The target was a YpoC-like domain-containing protein from Bacillus, possibly just one domain of it: MGKQLNVNIPTPFLHPLFFKESGQEFELHDESLETLVDLPFIYDIAHCLSIETNKPWEEREQTVAYLLSRWFESKNLLRELFGNRRRNEAKPIMSTNIAAFIMALNWTNKKPVTTLTNWKDALGTLEIKPVNCLERLEYIINSPDHYHSYLQLVELFEELNKQYQLSIMKEKSSLRT

The starting design was a 64-residue minibinder: SRHLSRAEFSRYAAELRRKLERARAASTGSNREFADKYLDFNAGAQSVDLLDFVPRALKSVFGV

The two are predicted to dock like this:
């Protein structure tokens, strides 16, 4: 058995779309890139609990790029599932990718995700975000197994990707002066 | 990843500029504005990191 870290899900992260009831635990065996998606919010939760781990929001050029690459793979699968009316199979994949979007959104702003239960207030503090992100994300979170939510999520990811890339570009440009 | 002469670097940068110009010509709205900003950035590119970054951005937004 490799190195293991058990993490209890703290109250700010207990949103039923992503986690079951209180007392749920994550097991972190290593800090590979795959864990960013496979263990949603694990590093943000560790930060909340003052547990020393990688800080993906400090490495956004690598970490957000990885989230986006996993999204592009999931986008094609979700298109097929919704096209064949397989909503029950799409729902867990939607939950995974809604989590990925929230992480990508916050990490693009160089901030950890701090809360899922009060996400609307936290979203208001972010400088880099899609237009009307609060209303659009609220719809998706409330109806994650709907085809229209998938279409909205596709648009949100496309908009975030462009803003992320422009933000990275501006940072690189400022280092030249 | 490897050393490029200044001439090789300039040729590679010009190649990426042509790819961005084609993407721009095929685009409207925010995608065209994205291409315009990256064309300006690429014209001022001074390092291999900028060339690596531009190809990745181009691929992620335009699929090329």
């Amino acid at each position: 058995m490799g190195k293991q870290l058990n993490v209890n899900i703290p109250t700010p992260f207990l949103h039923p779309l992503f986690f079951k009831e209180s007392g749920q635990e994550f097991e972190l065996h290593d800090e590979s890139l795959e864990t960013l998606v496979d263990l949603p919010f694990i590093y943000d939760i560790a930060h909340c609990l003052s547990i020393e781990t990688n800080k993906p929001w400090e490495e956004r050029e690598q970490t957000v790029a990885y989230l986006l690459s996993r999204w592009f793979e999931s986008k094609n699968l979700l298109r097929e599932l919704f096209g064949n009316r397989r909503r029950n199979e799409a729902k867990p994949i939607m939950s995974t990718n809604i989590a990925a979007f929230i992480m990508a959104l916050n990490w693009t702003n160089k901030k950890p995700v701090t809360t899922l239960t009060n996400w609307k207030d936290a979203l208001g503090t972010l400088e880099i975000k899609p237009v009307n992100c609060l209303e659009r994300l609220e719809y998706i979170i409330n109806s994650p197994d709907h085809y229209h939510s998938y279409l909205q999520l596709v648009e949100l990811f496309e908009e975030l990707n462009k803003q992320y890339q422009l933000s990275i570009m501006k940072e690189k440009s400022s280092l030249r002066t | 990843s490897r050393h490029l002469s200044r001439a090789e670097f300039s040729r590679y940068a010009a190649e990426l500029r042509r790819k961005l110009e084609r993407a721009r010509a095929a685009s409207t709205g925010s995608n065209r504005e994205f291409a315009d900003k990256y064309l300006d950035f690429n014209a001022g590119a001074q390092s291999v990191d900028l060339l690596d970054f531009v190809p990745r951005a181009l691929k992620s937004v335009f699929g090329v």

The site lay mainly along the target helix bearing Asn161 to Ser173, with Arg176 in the loop beyond. From the binder's second helix, Phe34, Lys37, Tyr38 and Phe41 lay over target Leu166 and Met169. From its third, Phe53 met Ile168, Met169 and Lys172. Hydrogen bonds flanked this patch at both ends.

All structures and effects of sequence changes were inferred from computer predictions, not measured. Each mutant was built from and compared with the best design so far, called the reference.

Swapped into the starting design, S30L, G44I and L50V were predicted to impair binding. The mutant had no reliable pose, so only the old contacts offered clues. Binder Ser30 had hydrogen-bonded to target Lys162, which a leucine side chain cannot do. Gly44 had bonded to target Arg176 through its backbone, where isoleucine may have been too bulky.

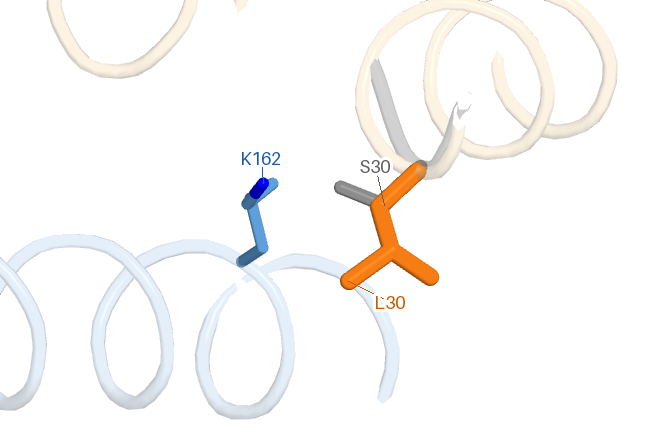
S30L beside target Lys162, overlaid on the reference pose, with the old side chain gray, the new one orange and target residues blue. Dashes in these pictures mark polar contacts in a single prediction; a bond that most other predictions lack is treated as absent in the text.

With Y38K and R56Y applied, predicted binding was reduced, and the binder could not be placed with confidence. Its Tyr38 had covered target Leu166 and Met169 and hydrogen-bonded to the backbone of Gln165. A charge probably suited that greasy surface poorly, although the loss of Arg56, which grazed target Glu61, may also have counted.

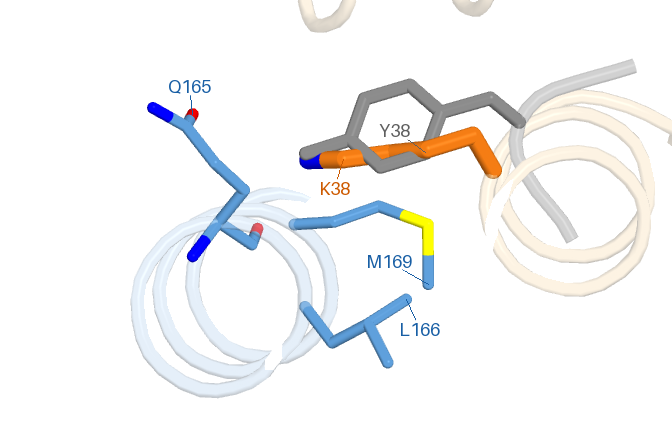
Y38K overlaid on the reference pose, with target Gln165, Leu166 and Met169.

Introducing Y38D, G44A and S60A decreased the computed affinity and left the pose uncertain. Position 38 again received a charge. Alanine also removed the hydroxyl of binder Ser60, which had hydrogen-bonded to target Gln165, so there was more than one plausible cause.

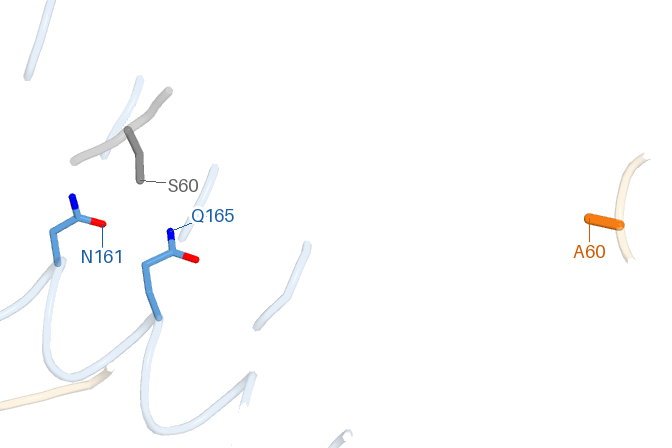
S60A overlaid on the reference pose, with target Asn161 and Gln165.

Carrying N31D, G44Q and F53M, the binder was expected to bind worse than the reference. No dependable complex emerged. A flexible methionine may have covered target Ile168, Met169 and Lys172 less well than the Phe53 ring had. However, Gly44 was also replaced, as was Asn31, a partner of target Lys162.

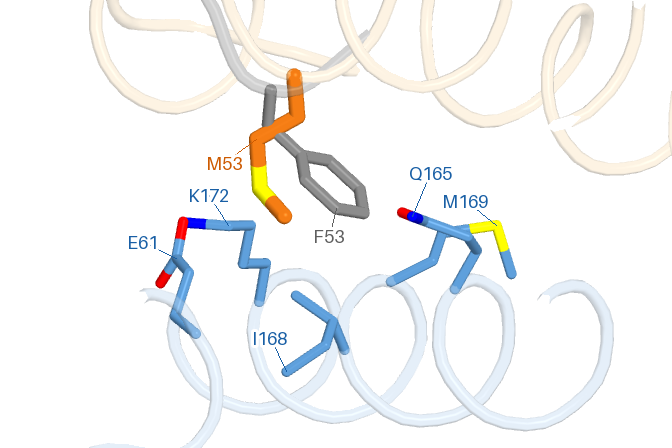
F53M overlaid on the reference pose, with target Ile168, Met169 and Lys172.

The pair N31S and A45D impaired modelled binding, again without a clear pose. Serine may have been too short to keep the hydrogen bond from binder Asn31 to target Lys162. Ala45, in a binder loop, had only brushed target Arg176, and an acid there did not rescue the mutant.

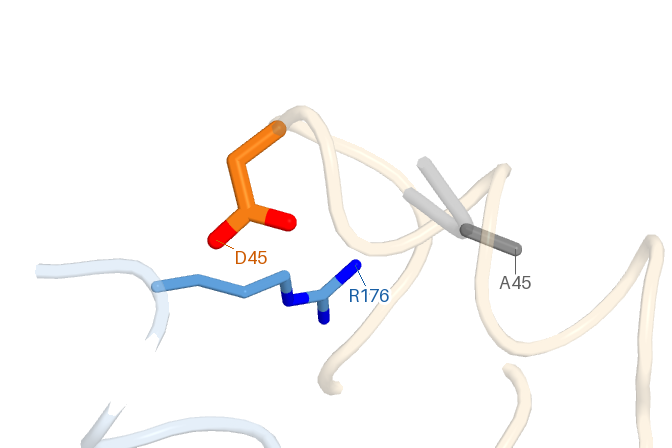
A45D overlaid on the reference pose, with target Arg176.

With K37G and V61F applied, binding was predicted to weaken, and the arrangement of the chains was unresolved. Binder Lys37 had rested on target Leu166 and Met169, and glycine both removes that side chain and tends to loosen helices. Phenylalanine may have crowded the spot where Val61 met target Lys162.

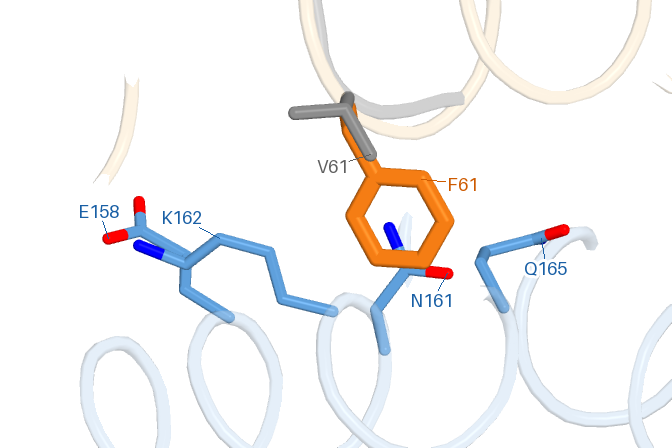
V61F overlaid on the reference pose, with target Asn161, Lys162 and Gln165.

Introducing Y38L, A57V and V61I left the predicted affinity about unchanged. Binder Leu38 kept contact with target Met169 but lost Leu166 and the hydrogen bond to Gln165. Meanwhile Val57 settled against target Gln165, and Ile61 reached Asn161 as well as Lys162. Gains and losses may have balanced, and the starting design remained the reference.

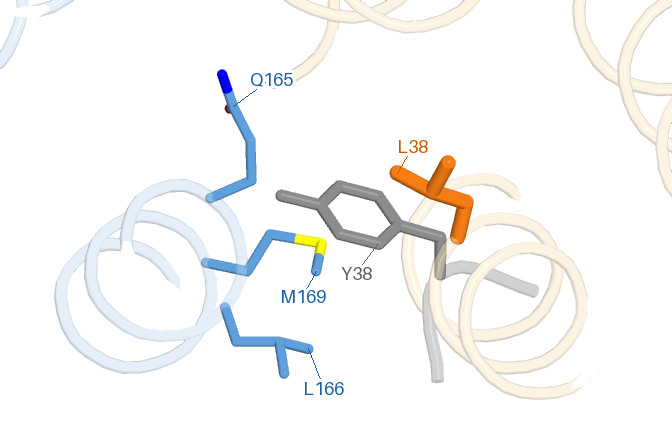
Y38L with target Gln165, Leu166 and Met169.

Carrying A57E and S60N, the binder was computed to bind worse, with no trustworthy pose. Both positions had faced target Gln165, and Ser60 had also bonded through its backbone to Asn161. Larger polar side chains may have fitted this close approach badly.

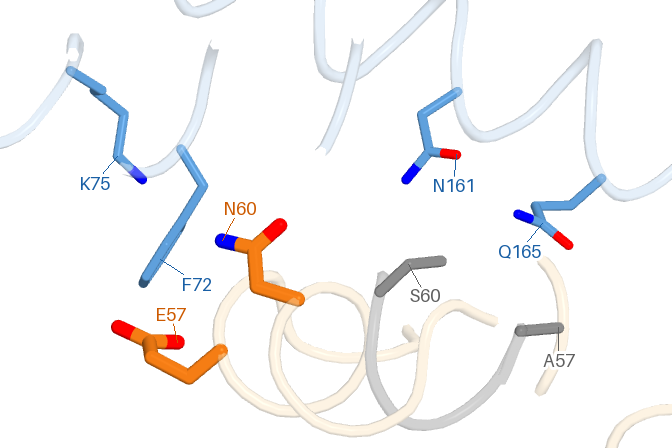
S60N and A57E with target Phe72, Lys75, Asn161 and Gln165.

Swapped into the reference, S10E, L20I and L50E greatly boosted predicted binding. Binder Leu50 had made no lasting contact, whereas Glu50 formed a salt bridge with target Arg176 and a hydrogen bond with Ser173. Nearby, binder Gln46 also came to rest on Arg176. Positions 10 and 20, in the first helix, had no consistent contact before or after. The new charge pair was therefore the likeliest cause, though it was not tested alone. This mutant became the reference, with all three substitutions.

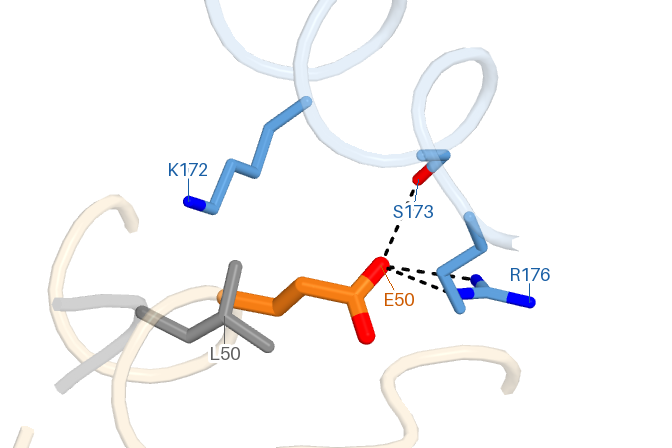
L50E with target Lys172, Ser173 and Arg176.

With F34A and F41L applied, expected binding was sharply reduced and the pose became unreliable. Binder Phe34 had lain across target Lys162, Gln163 and Leu166, and Phe41 against Met169. Shrinking both probably stripped away much of the buried nonpolar surface.

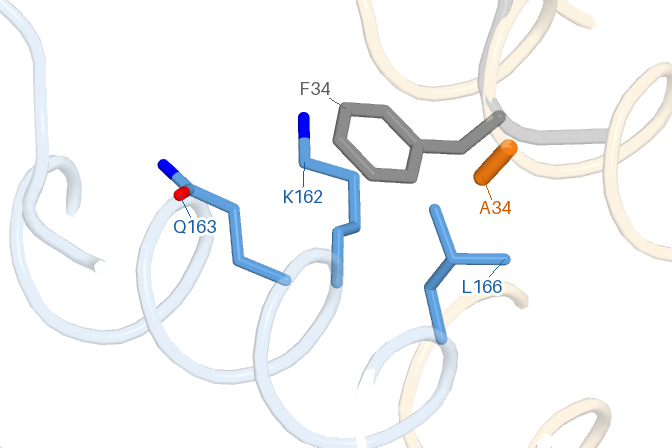
F34A overlaid on the reference pose, with target Lys162, Gln163 and Leu166.

Introducing F34Y and A57G greatly decreased the modelled affinity, leaving no credible placement. Tyrosine kept the ring but added a hydroxyl, which may have been hard to accommodate. Glycine removed the methyl group that binder Ala57 now held against target Gln165, and may have destabilized the third helix.

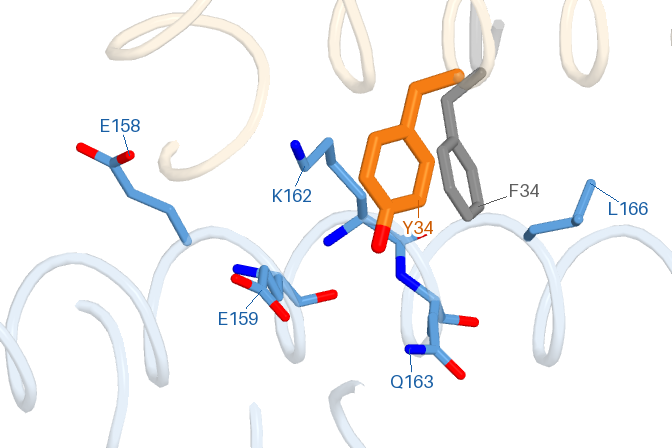
F34Y overlaid on the reference pose, with target Lys162, Gln163 and Leu166.

Carrying Y38D, A57G and V61A, the binder was predicted to bind far worse, and its position was uncertain. Aspartate again put a charge where tyrosine had covered target Leu166 and Met169. The other substitutions trimmed side chains touching target Gln165 and Lys162, so blame could not be apportioned.

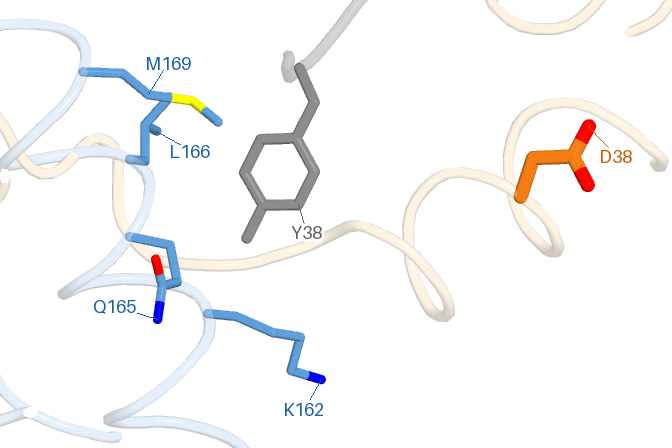
Y38D overlaid on the reference pose, with target Lys162, Gln165, Leu166 and Met169.

Placed in the reference, Y38L and N42L strongly boosted computed binding. Binder Leu38 touched only target Met169, giving up Leu166 and the tyrosine's hydrogen bond, by then made to the Lys162 backbone. Binder Phe34 gained target Gln165 and Met169, and Phe41 gained Lys172, while Glu50 lost its bond to Ser173. The smaller leucine may have let the neighbouring rings settle better. Yet Y38L had brought no net gain in its earlier setting, and Leu42, despite making no steady target contact, may have helped indirectly. Both substitutions passed into the new reference.

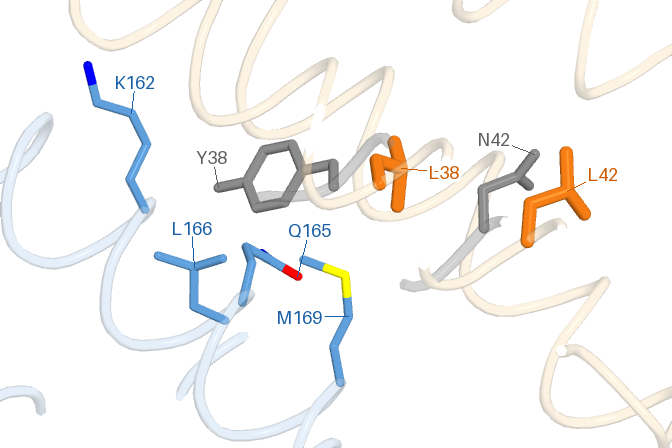
Y38L and N42L with target Lys162, Gln165, Leu166 and Met169.

With A45L and R56L applied, predicted binding fell steeply. Binder Leu45 only skimmed target Arg176, as alanine had. Arg56 had formed a salt bridge with target Glu61, despite lying near the like-charged Lys172, whereas Leu56 made no lasting contact. Hydrogen bonds from binder Gln46 to Thr177 and from Ser60 to Gln165 also disappeared. Losing the salt bridge was the most direct explanation, though not an isolated one.

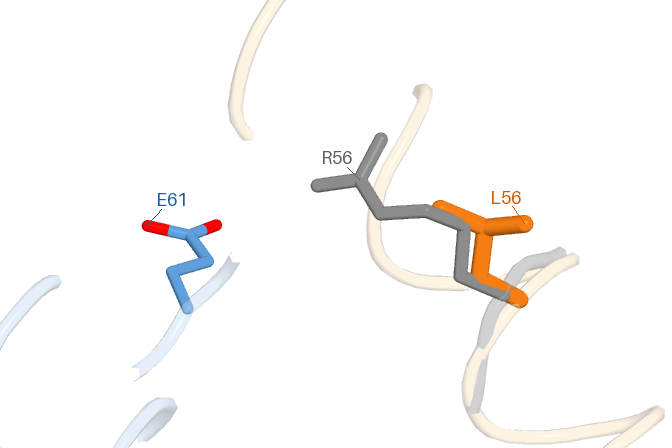
R56L with target Glu61.

Introducing E15K, N31D and Q46E left the expected affinity much as it was. Binder Asp31 turned the hydrogen bond with target Lys162 into a salt bridge, Glu46 added a hydrogen bond to Thr177, and position 15 stayed out of the interface. Such polar gains may be offset by the cost of pulling charges from water. The reference was kept.

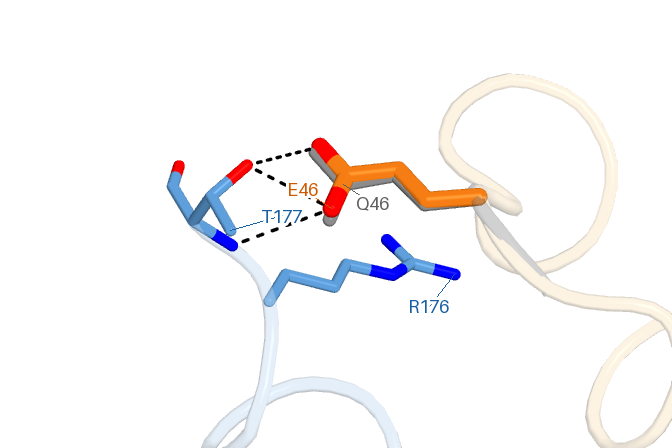
Q46E with target Arg176 and Thr177.

Carrying N31D and K37P, the binder was predicted to bind like the reference, which was again retained. Asp31 once more paired with target Lys162, and Pro37 touched target Leu166 as lysine had. The lysine's charge thus seemed dispensable, although proline usually strains a helix and the contacts did not explain its tolerance here.

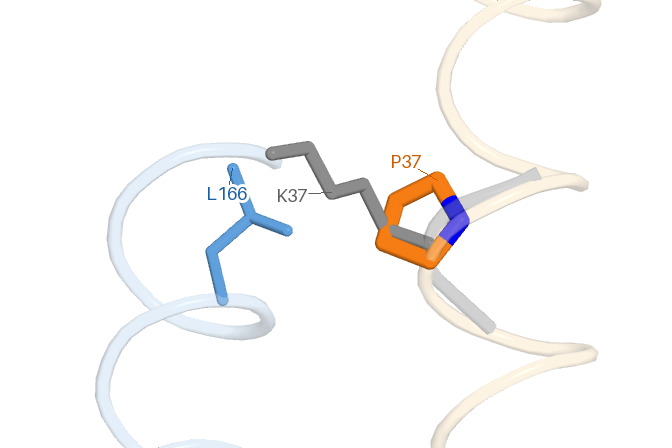
K37P with target Leu166.

The best design carried S10E, L20I, Y38L, N42L and L50E, and was predicted to bind far better than the start, with a confidently modelled interface: SRHLSRAEFERYAAELRRKIERARAASTGSNREFADKLLDFLAGAQSVDELDFVPRALKSVFGV

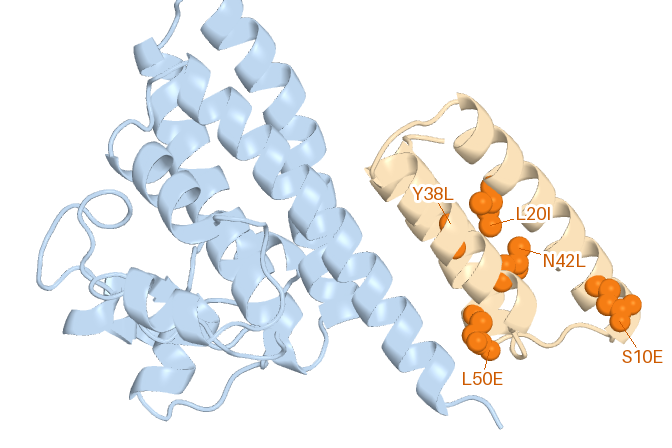
The whole final complex, with the target pale blue, the binder pale orange and side chains that differ from the start as orange spheres.

Overall, the predictions favored nonpolar cover for target Leu166, Ile168 and Met169, supplied by phenylalanines at binder positions 34, 41 and 53 and leucine at 38, accompanied by Leu42. Around that core they favored complementary charges: binder Glu50 against target Arg176, Arg56 against Glu61, and the unchanged Asp49 against Lys172. Target Lys162 accepted either asparagine or aspartate at binder position 31, alongside Ser30. Binder Ser60 supplied hydrogen bonds to target Asn161 and Gln165, and alanine or valine at 57 and valine or isoleucine at 61 fitted nearby.

The predictions disfavored mutants that put a charge at binder position 38, altered the interface phenylalanines, replaced Gly44, Arg56 or Ser60, or placed glycine at 57. Because every substitution came with others, these preferences described combinations more securely than single residues.